Mutating a minibinder against a Waddlia chondrophila DUF952 protein

The starting design is a helical minibinder of 64 residues that lays its third helix against the target, a DUF952 domain-containing protein from Waddlia chondrophila. Nothing here has been made or assayed, so every structure and every effect on binding is a computed prediction.

Target: MRNKMTPQYLYKILPVENWKKSRGMDSAKLTDADQDFIHFAREDQLDRIVGKYWDKVPEYVILKIDIAKLPGKLIFEANPGGENKYYHLYGGSIPLEAVIESKIIKK

Starting binder: SLLRAIARELGEREARAMRRWLRRNPAFLAELTEYYYYGPASGFRRAVREFRRDFLRWERRYGR

Backbone model:
């Protein structure tokens, strides 16, 4: 089942505070939700995720991630209970050098 | 983890009961995991409280 090529870029949406705290670190400071594995969005999933979950949030950041610079293993799979598939990163991190673009959204 | 995050909102006993309900109701589980994995913590906390009310109404009508 190789109907879709792995994208070059994936996206991570974070509270702006997590991104600010990342400055003194080697990797992005993630939330508790990413403790077991890291959850990414594809570019074509961003509008839905932002609209559904971040629409009323006054400030957040969207990170564009170069997957070639990610340690760990990317798996394209559904979340528990769901059918929508997302890229999950197991055994890895988001090194700051993998973040090729950051966009702070203020509303 | 999702269970620990629910427990922070509801306490461990209620979180386990809600987890059992979510396993029987995959559409609710799917929606709550998206709140947890892809949205802000405040949205997840609100969703947990809302789903708790739905779980309790369901249990009174249909469950034991």

On that helix, L29, A30 and T33 lie along the target's N79–G81 loop. Binder E34 forms a salt bridge with target R48, Y35 leans on target Y53, and Y36 and Y37 reach toward target A33 and H39, respectively. Binder Y38 sits among target H39, I49 and Y86, and P40, in the following loop, covers target Y53, W54 and V57. From the first helix, R8 pairs with target D32. Each trial mutates the best binder so far, the incumbent, and is judged against it.

Trial 1 is Y35V/Y38Q/P40A. It replaces the tyrosine on target Y53, the tyrosine among H39, I49 and Y86, and the proline over Y53, W54 and V57. Predicted affinity is diminished relative to the starting design, which stays. V35 still meets target Y53, but Q38 gives up H39, I49 and the hydrogen bond to the F40 backbone, and A40 reaches only W54. Lost nonpolar contact is the likely cost, though it cannot be assigned to any one mutation.

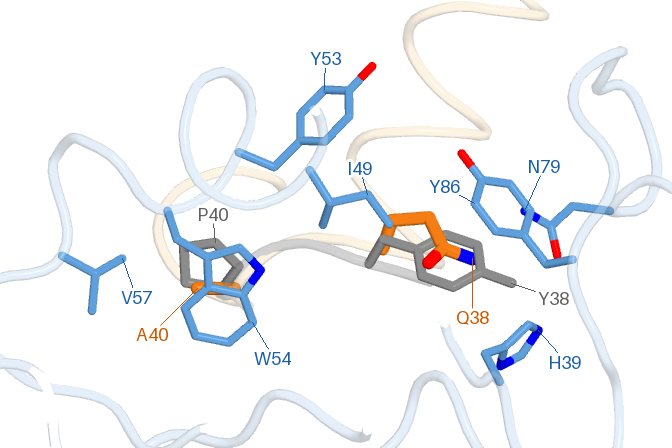
Y38Q and P40A near target H39, I49, Y53, W54, V57 and Y86, with old side chains in gray, new ones in orange and target residues in blue. In every panel, a dashed line is a polar contact in that particular model; only those that persist from model to model count as bonds in the text.

Trial 2, T33Y, changes the threonine resting against target N79 and P80. It is predicted to be favorable for binding and becomes the incumbent. The tyrosine has the same partners, and its ring probably covers them better, as aromatic rings often do with proline. Nearby, binder Y38 trades its contacts with target F40 and I49 for a hydrogen bond to H88.

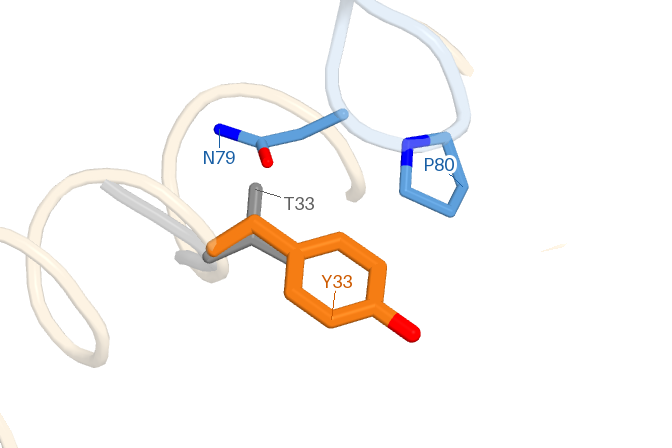
T33Y beside target N79 and P80.

Trial 3, Y35T, alters only the tyrosine that leans on target Y53. The computed call is worse, and Y35 stays. Threonine still touches Y53, and binder E34 even gains a salt bridge with target K52. A small, β-branched side chain presumably offers Y53 less surface and suits the helix less well, which would also fit the valine in trial 1.

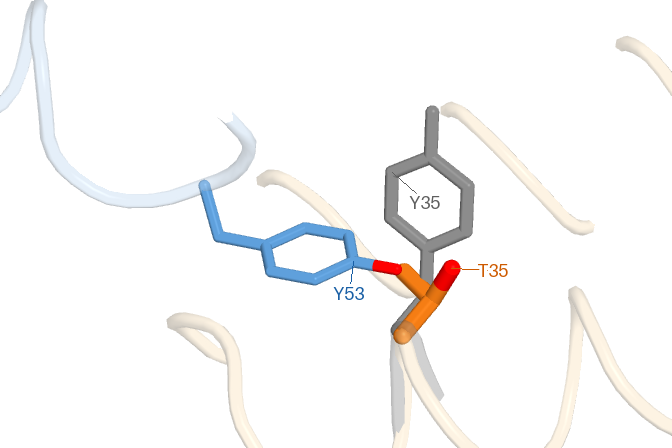
Y35T next to target Y53.

Trial 4 is A30G/Y36W/Y37A. Binder A30 touches target G81, Y36 touches A33, and Y37 lies against target F37, H39 and N79. Predicted affinity improves, and all three mutations join T33Y in the new incumbent. G30 only grazes the target loop, W36 stays on A33, and A37 keeps just H39. Meanwhile binder Y33 now lies against target H39 and hydrogen bonds to it. My reading is that trimming position 37 makes room for Y33, but the other two mutations may contribute as well.

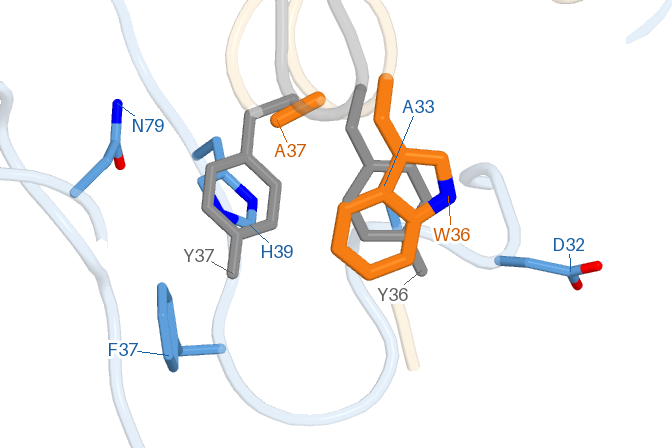
Y37A and Y36W with target D32, A33, F37, H39 and N79.

Trial 5, A27G, removes a binder methyl group that just brushes target G81. It is predicted to be neutral for binding, so the incumbent stands. Glycine makes no lasting contact, and the alanine apparently contributed little.

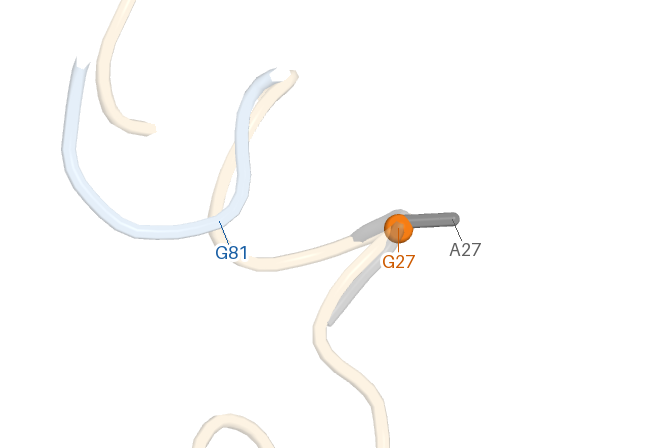
A27G near target G81.

Trial 6 is A37L/Y38F/P40Y. In the incumbent, A37 touches target H39, and P40 covers Y53, W54 and V57. Binder Y38 sits among target H39, I49, N79 and Y86 and hydrogen bonds to N79. The computed call is far worse, and the set is dropped. L37 spreads over target F37, H39 and N79, while binder Y33 loses its hold on H39. F38 cannot make the hydroxyl's bond but adds target F40 and Y53, and Y40 exchanges Y53 for P15. Leucine may be displacing Y33, although this trial alone cannot separate the mutations.

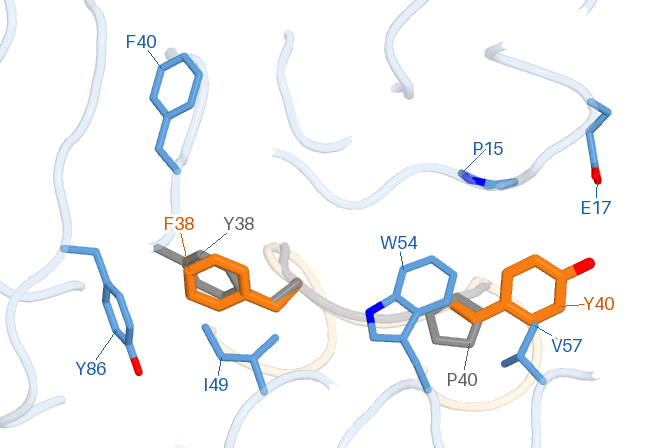
Y38F and P40Y among target P15, F40, I49, W54, V57 and Y86.

Trial 7 is L29V/E31D/A37V. Binder L29 lies on target P80 and G81, E31 forms a salt bridge with K52, and A37 touches H39. Predicted affinity falls, and the incumbent holds. V29 hardly reaches the loop, D31 loses the salt bridge, and V37 adds target A33, while binder Y38 lets go of N79. Weaker cover of the loop could be responsible, as could placing two β-branched residues in one helix.

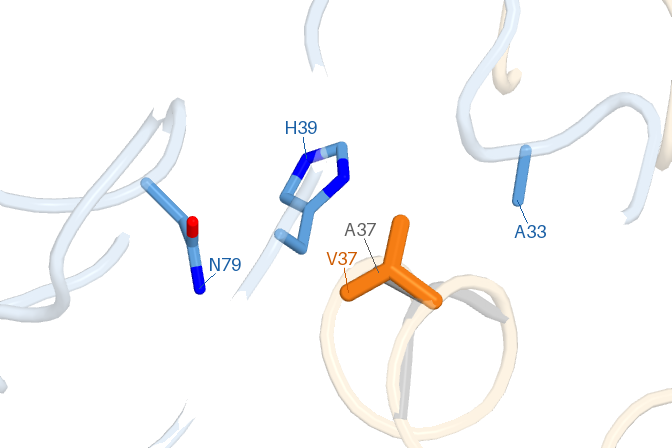
A37V with target A33, H39 and N79.

Trial 8, R46K, is on the binder's fourth helix, where the arginine has no persistent contact with the target. It is predicted to be neutral and is not kept. Lysine preserves the charge and likewise stays clear of the target, so little change makes sense.

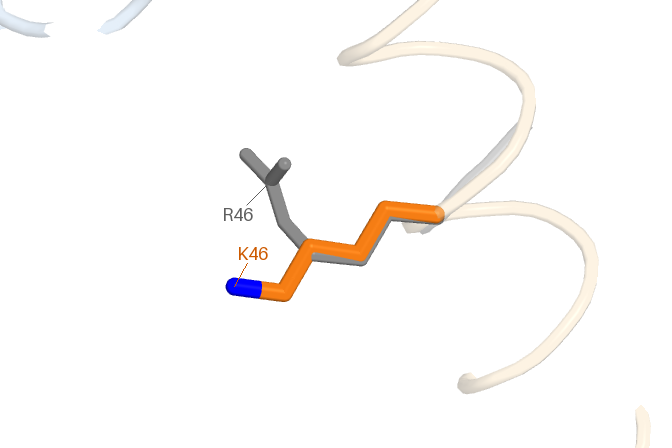
R46K, with no target residue close enough to draw.

Trial 9 is L29D/Y33I/E34Q. Binder L29 rests on target P80 and G81, and Y33 spans H39, N79 and P80. E34 pairs with target R48 and hydrogen bonds to Y53 and Y86. The computed call is far worse, and none is retained. D29 leaves the loop, I33 keeps only P80, and Q34 loses the salt bridge, though it hydrogen bonds to N79 and Y86. Binder R8 also parts from target D32. Stripping nonpolar cover from the loop while losing the link to H39 is a plausible cause, but the shares are unknown.

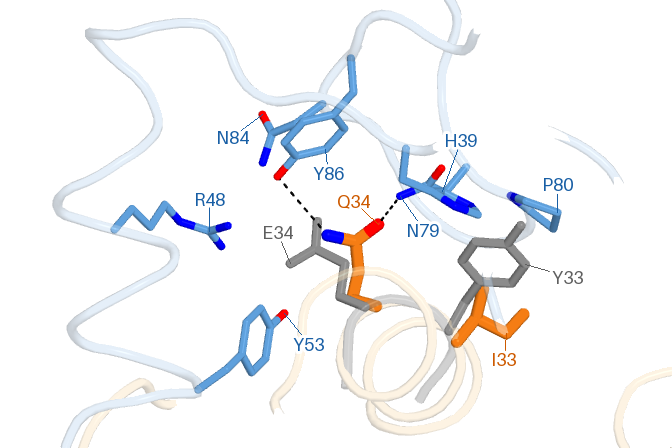
E34Q and Y33I with target H39, R48, Y53, N79, P80 and Y86.

Trial 10, R8N, replaces the first-helix arginine that pairs with target D32. Predicted affinity is essentially retained, and the incumbent is unchanged. Asparagine makes no regular contact, so the salt bridge seems dispensable, as ion pairs exposed to water often are.

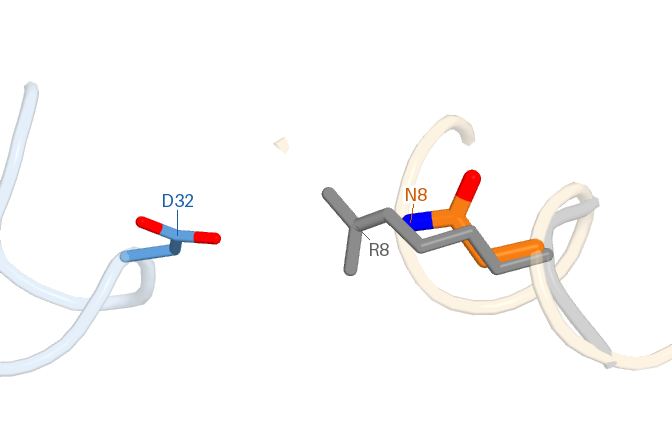
R8N and target D32.

Trial 11 is E31K/Y38F/P40Y. It changes the glutamate paired with target K52, the tyrosine bonded to N79, and the proline over Y53, W54 and V57. The combination is predicted to be neutral for binding and is not adopted. K31 disengages from the target, while F38 and Y40 make the contacts they made in trial 6. That pair can therefore be tolerated, which points to A37L as the main problem in trial 6, unless E31K is compensating here. The ring at position 38 appears to matter more than its hydroxyl.

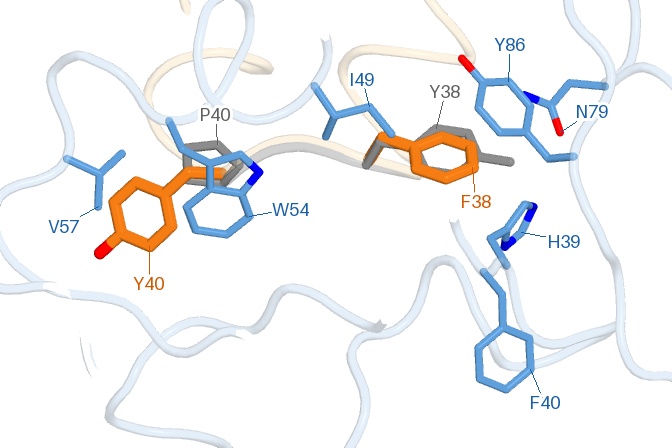
Y38F and P40Y with target H39, F40, I49, W54, V57, N79 and Y86.

Trial 12, E34S, replaces the glutamate that ties together target R48, Y53 and Y86. The computed call is no real difference, so E34 stays. Serine merely touches Y53, a residue that binder Y38 now contacts too. The contacts alone would not suggest so mild a result. Perhaps the glutamate's bonds only just repay the cost of taking its charge out of water. This also shifts suspicion in trial 9 toward L29D and Y33I.

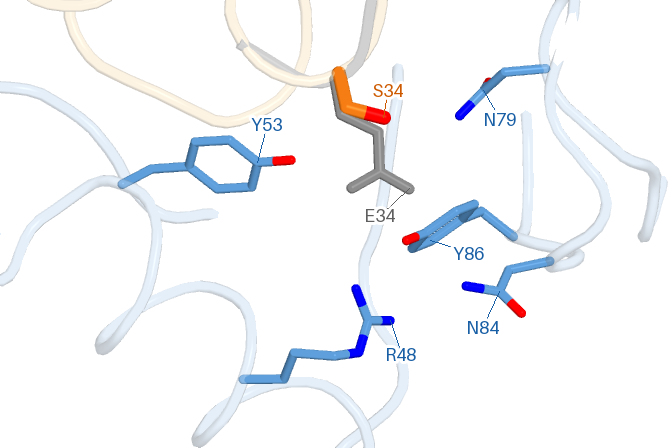
E34S among target R48, Y53, N79, N84 and Y86.

Trial 13 is G30L/Y33R/P40Y. Binder G30 skims target P80 through G82, Y33 bridges H39 and the N79–P80 segment, and P40 covers Y53, W54 and V57. Predicted affinity drops sharply, and the incumbent stands. L30 presses on target G81 and G82, binder L29 loses that loop, and R33 holds only P80. Binder E34 also loses target R48. Since P40Y was tolerated in trial 11, the likelier causes are the missing ring at 33, crowding of the loop by L30, or both.

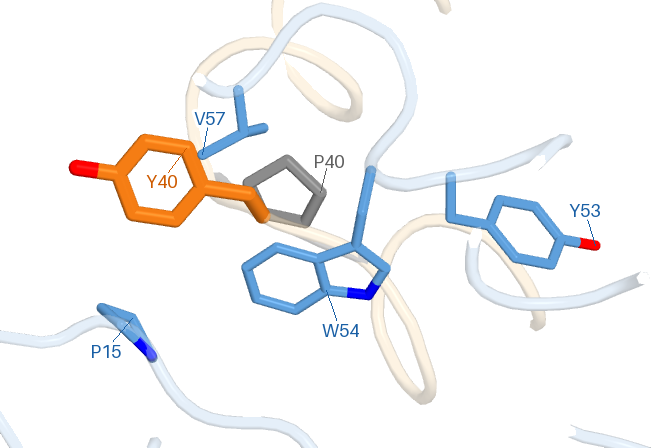
P40Y with target P15, Y53, W54 and V57.

Trial 14, E31D, shortens the acidic side chain paired with target K52. It is predicted to be neutral for binding and is not carried forward. Aspartate only brushes K52 and Y53, so this salt bridge also seems to be worth little. The loss in trial 7 then more likely comes from one or both valines.

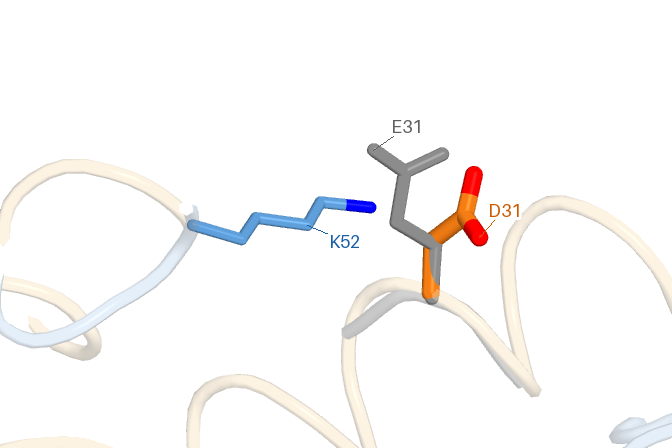
E31D beside target K52.

Trial 15 is A27L/L29T/P40L. Binder A27 grazes target G81, L29 lies on P80 and G81, and P40 covers Y53, W54 and V57. The computed call is worse, and the incumbent remains. L27 makes only glancing contact with target G81 and E83, T29 scarcely reaches the loop, and L40 exchanges Y53 for P15. A weakened contact at position 29 again accompanies a loss, though the other mutations cannot be cleared.

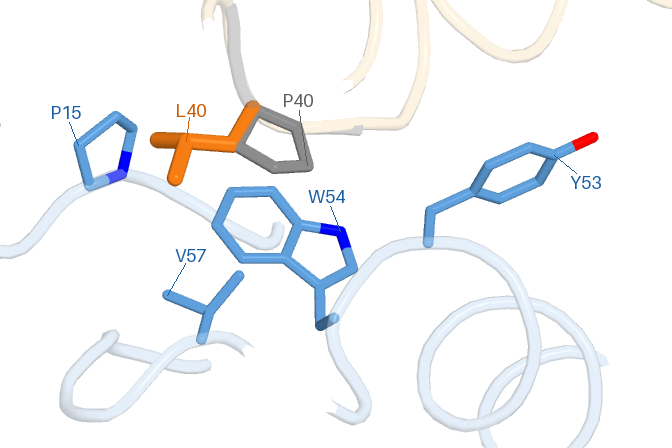
P40L with target P15, Y53, W54 and V57.

Trial 16, E31R, reverses the charge of the binder residue paired with target K52. Predicted affinity stays about level, and E31 is kept. Arginine loses the salt bridge and only skims target Y53. Taken with the aspartate and lysine variants, this suggests that charge matters little here.

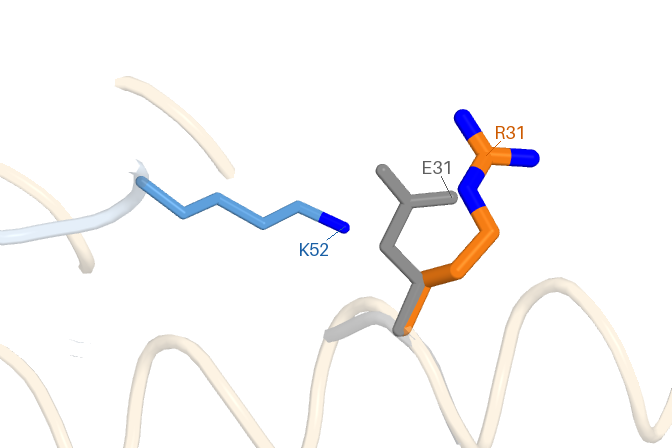
E31R near target K52.

The best design overall is the incumbent from trial 4, A30G/T33Y/Y36W/Y37A. It is predicted to bind better than the starting design, and its interface is modelled with confidence.

Final binder: SLLRAIARELGEREARAMRRWLRRNPAFLGELYEYWAYGPASGFRRAVREFRRDFLRWERRYGR

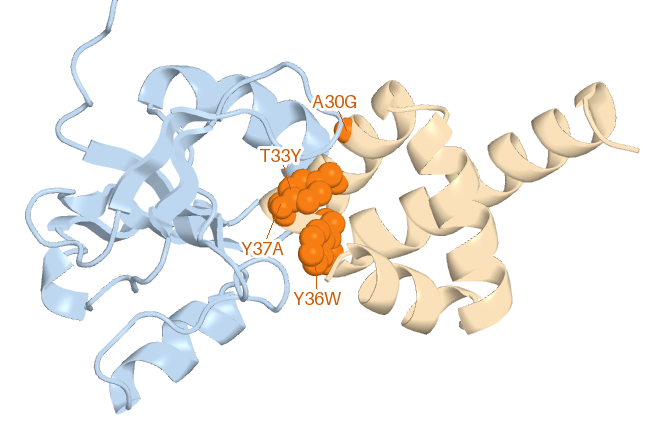
The final complex, with the target in pale blue, the binder in pale orange and the side chains that differ from the start as orange spheres.

What the predictions favor against this target is aromatic and nonpolar contact along the binder's third helix. The clearest cases are tyrosine at 33, covering target N79 and P80 and able to reach H39, and tyrosine at 35, against target Y53. The remaining preferences rest on combined mutations and are less certain. They are leucine at 29 over the target's P80 and G81, small residues at 30 and 37, and an aromatic ring at 38 among target H39, I49 and Y86. Tryptophan suits position 36 beside target A33, though its own contribution is unknown. Proline at 40 fits target W54 and V57, and tyrosine is tolerated there in at least one combination.

The predictions argue against shrinking 35, giving up the ring at 33 or 38, putting short or polar residues at 29, and placing leucine at 30 or 37. The salt bridges from binder positions 8, 31 and 34 can each be lost with little predicted effect, so they should not be pursued at the expense of those close-fitting contacts.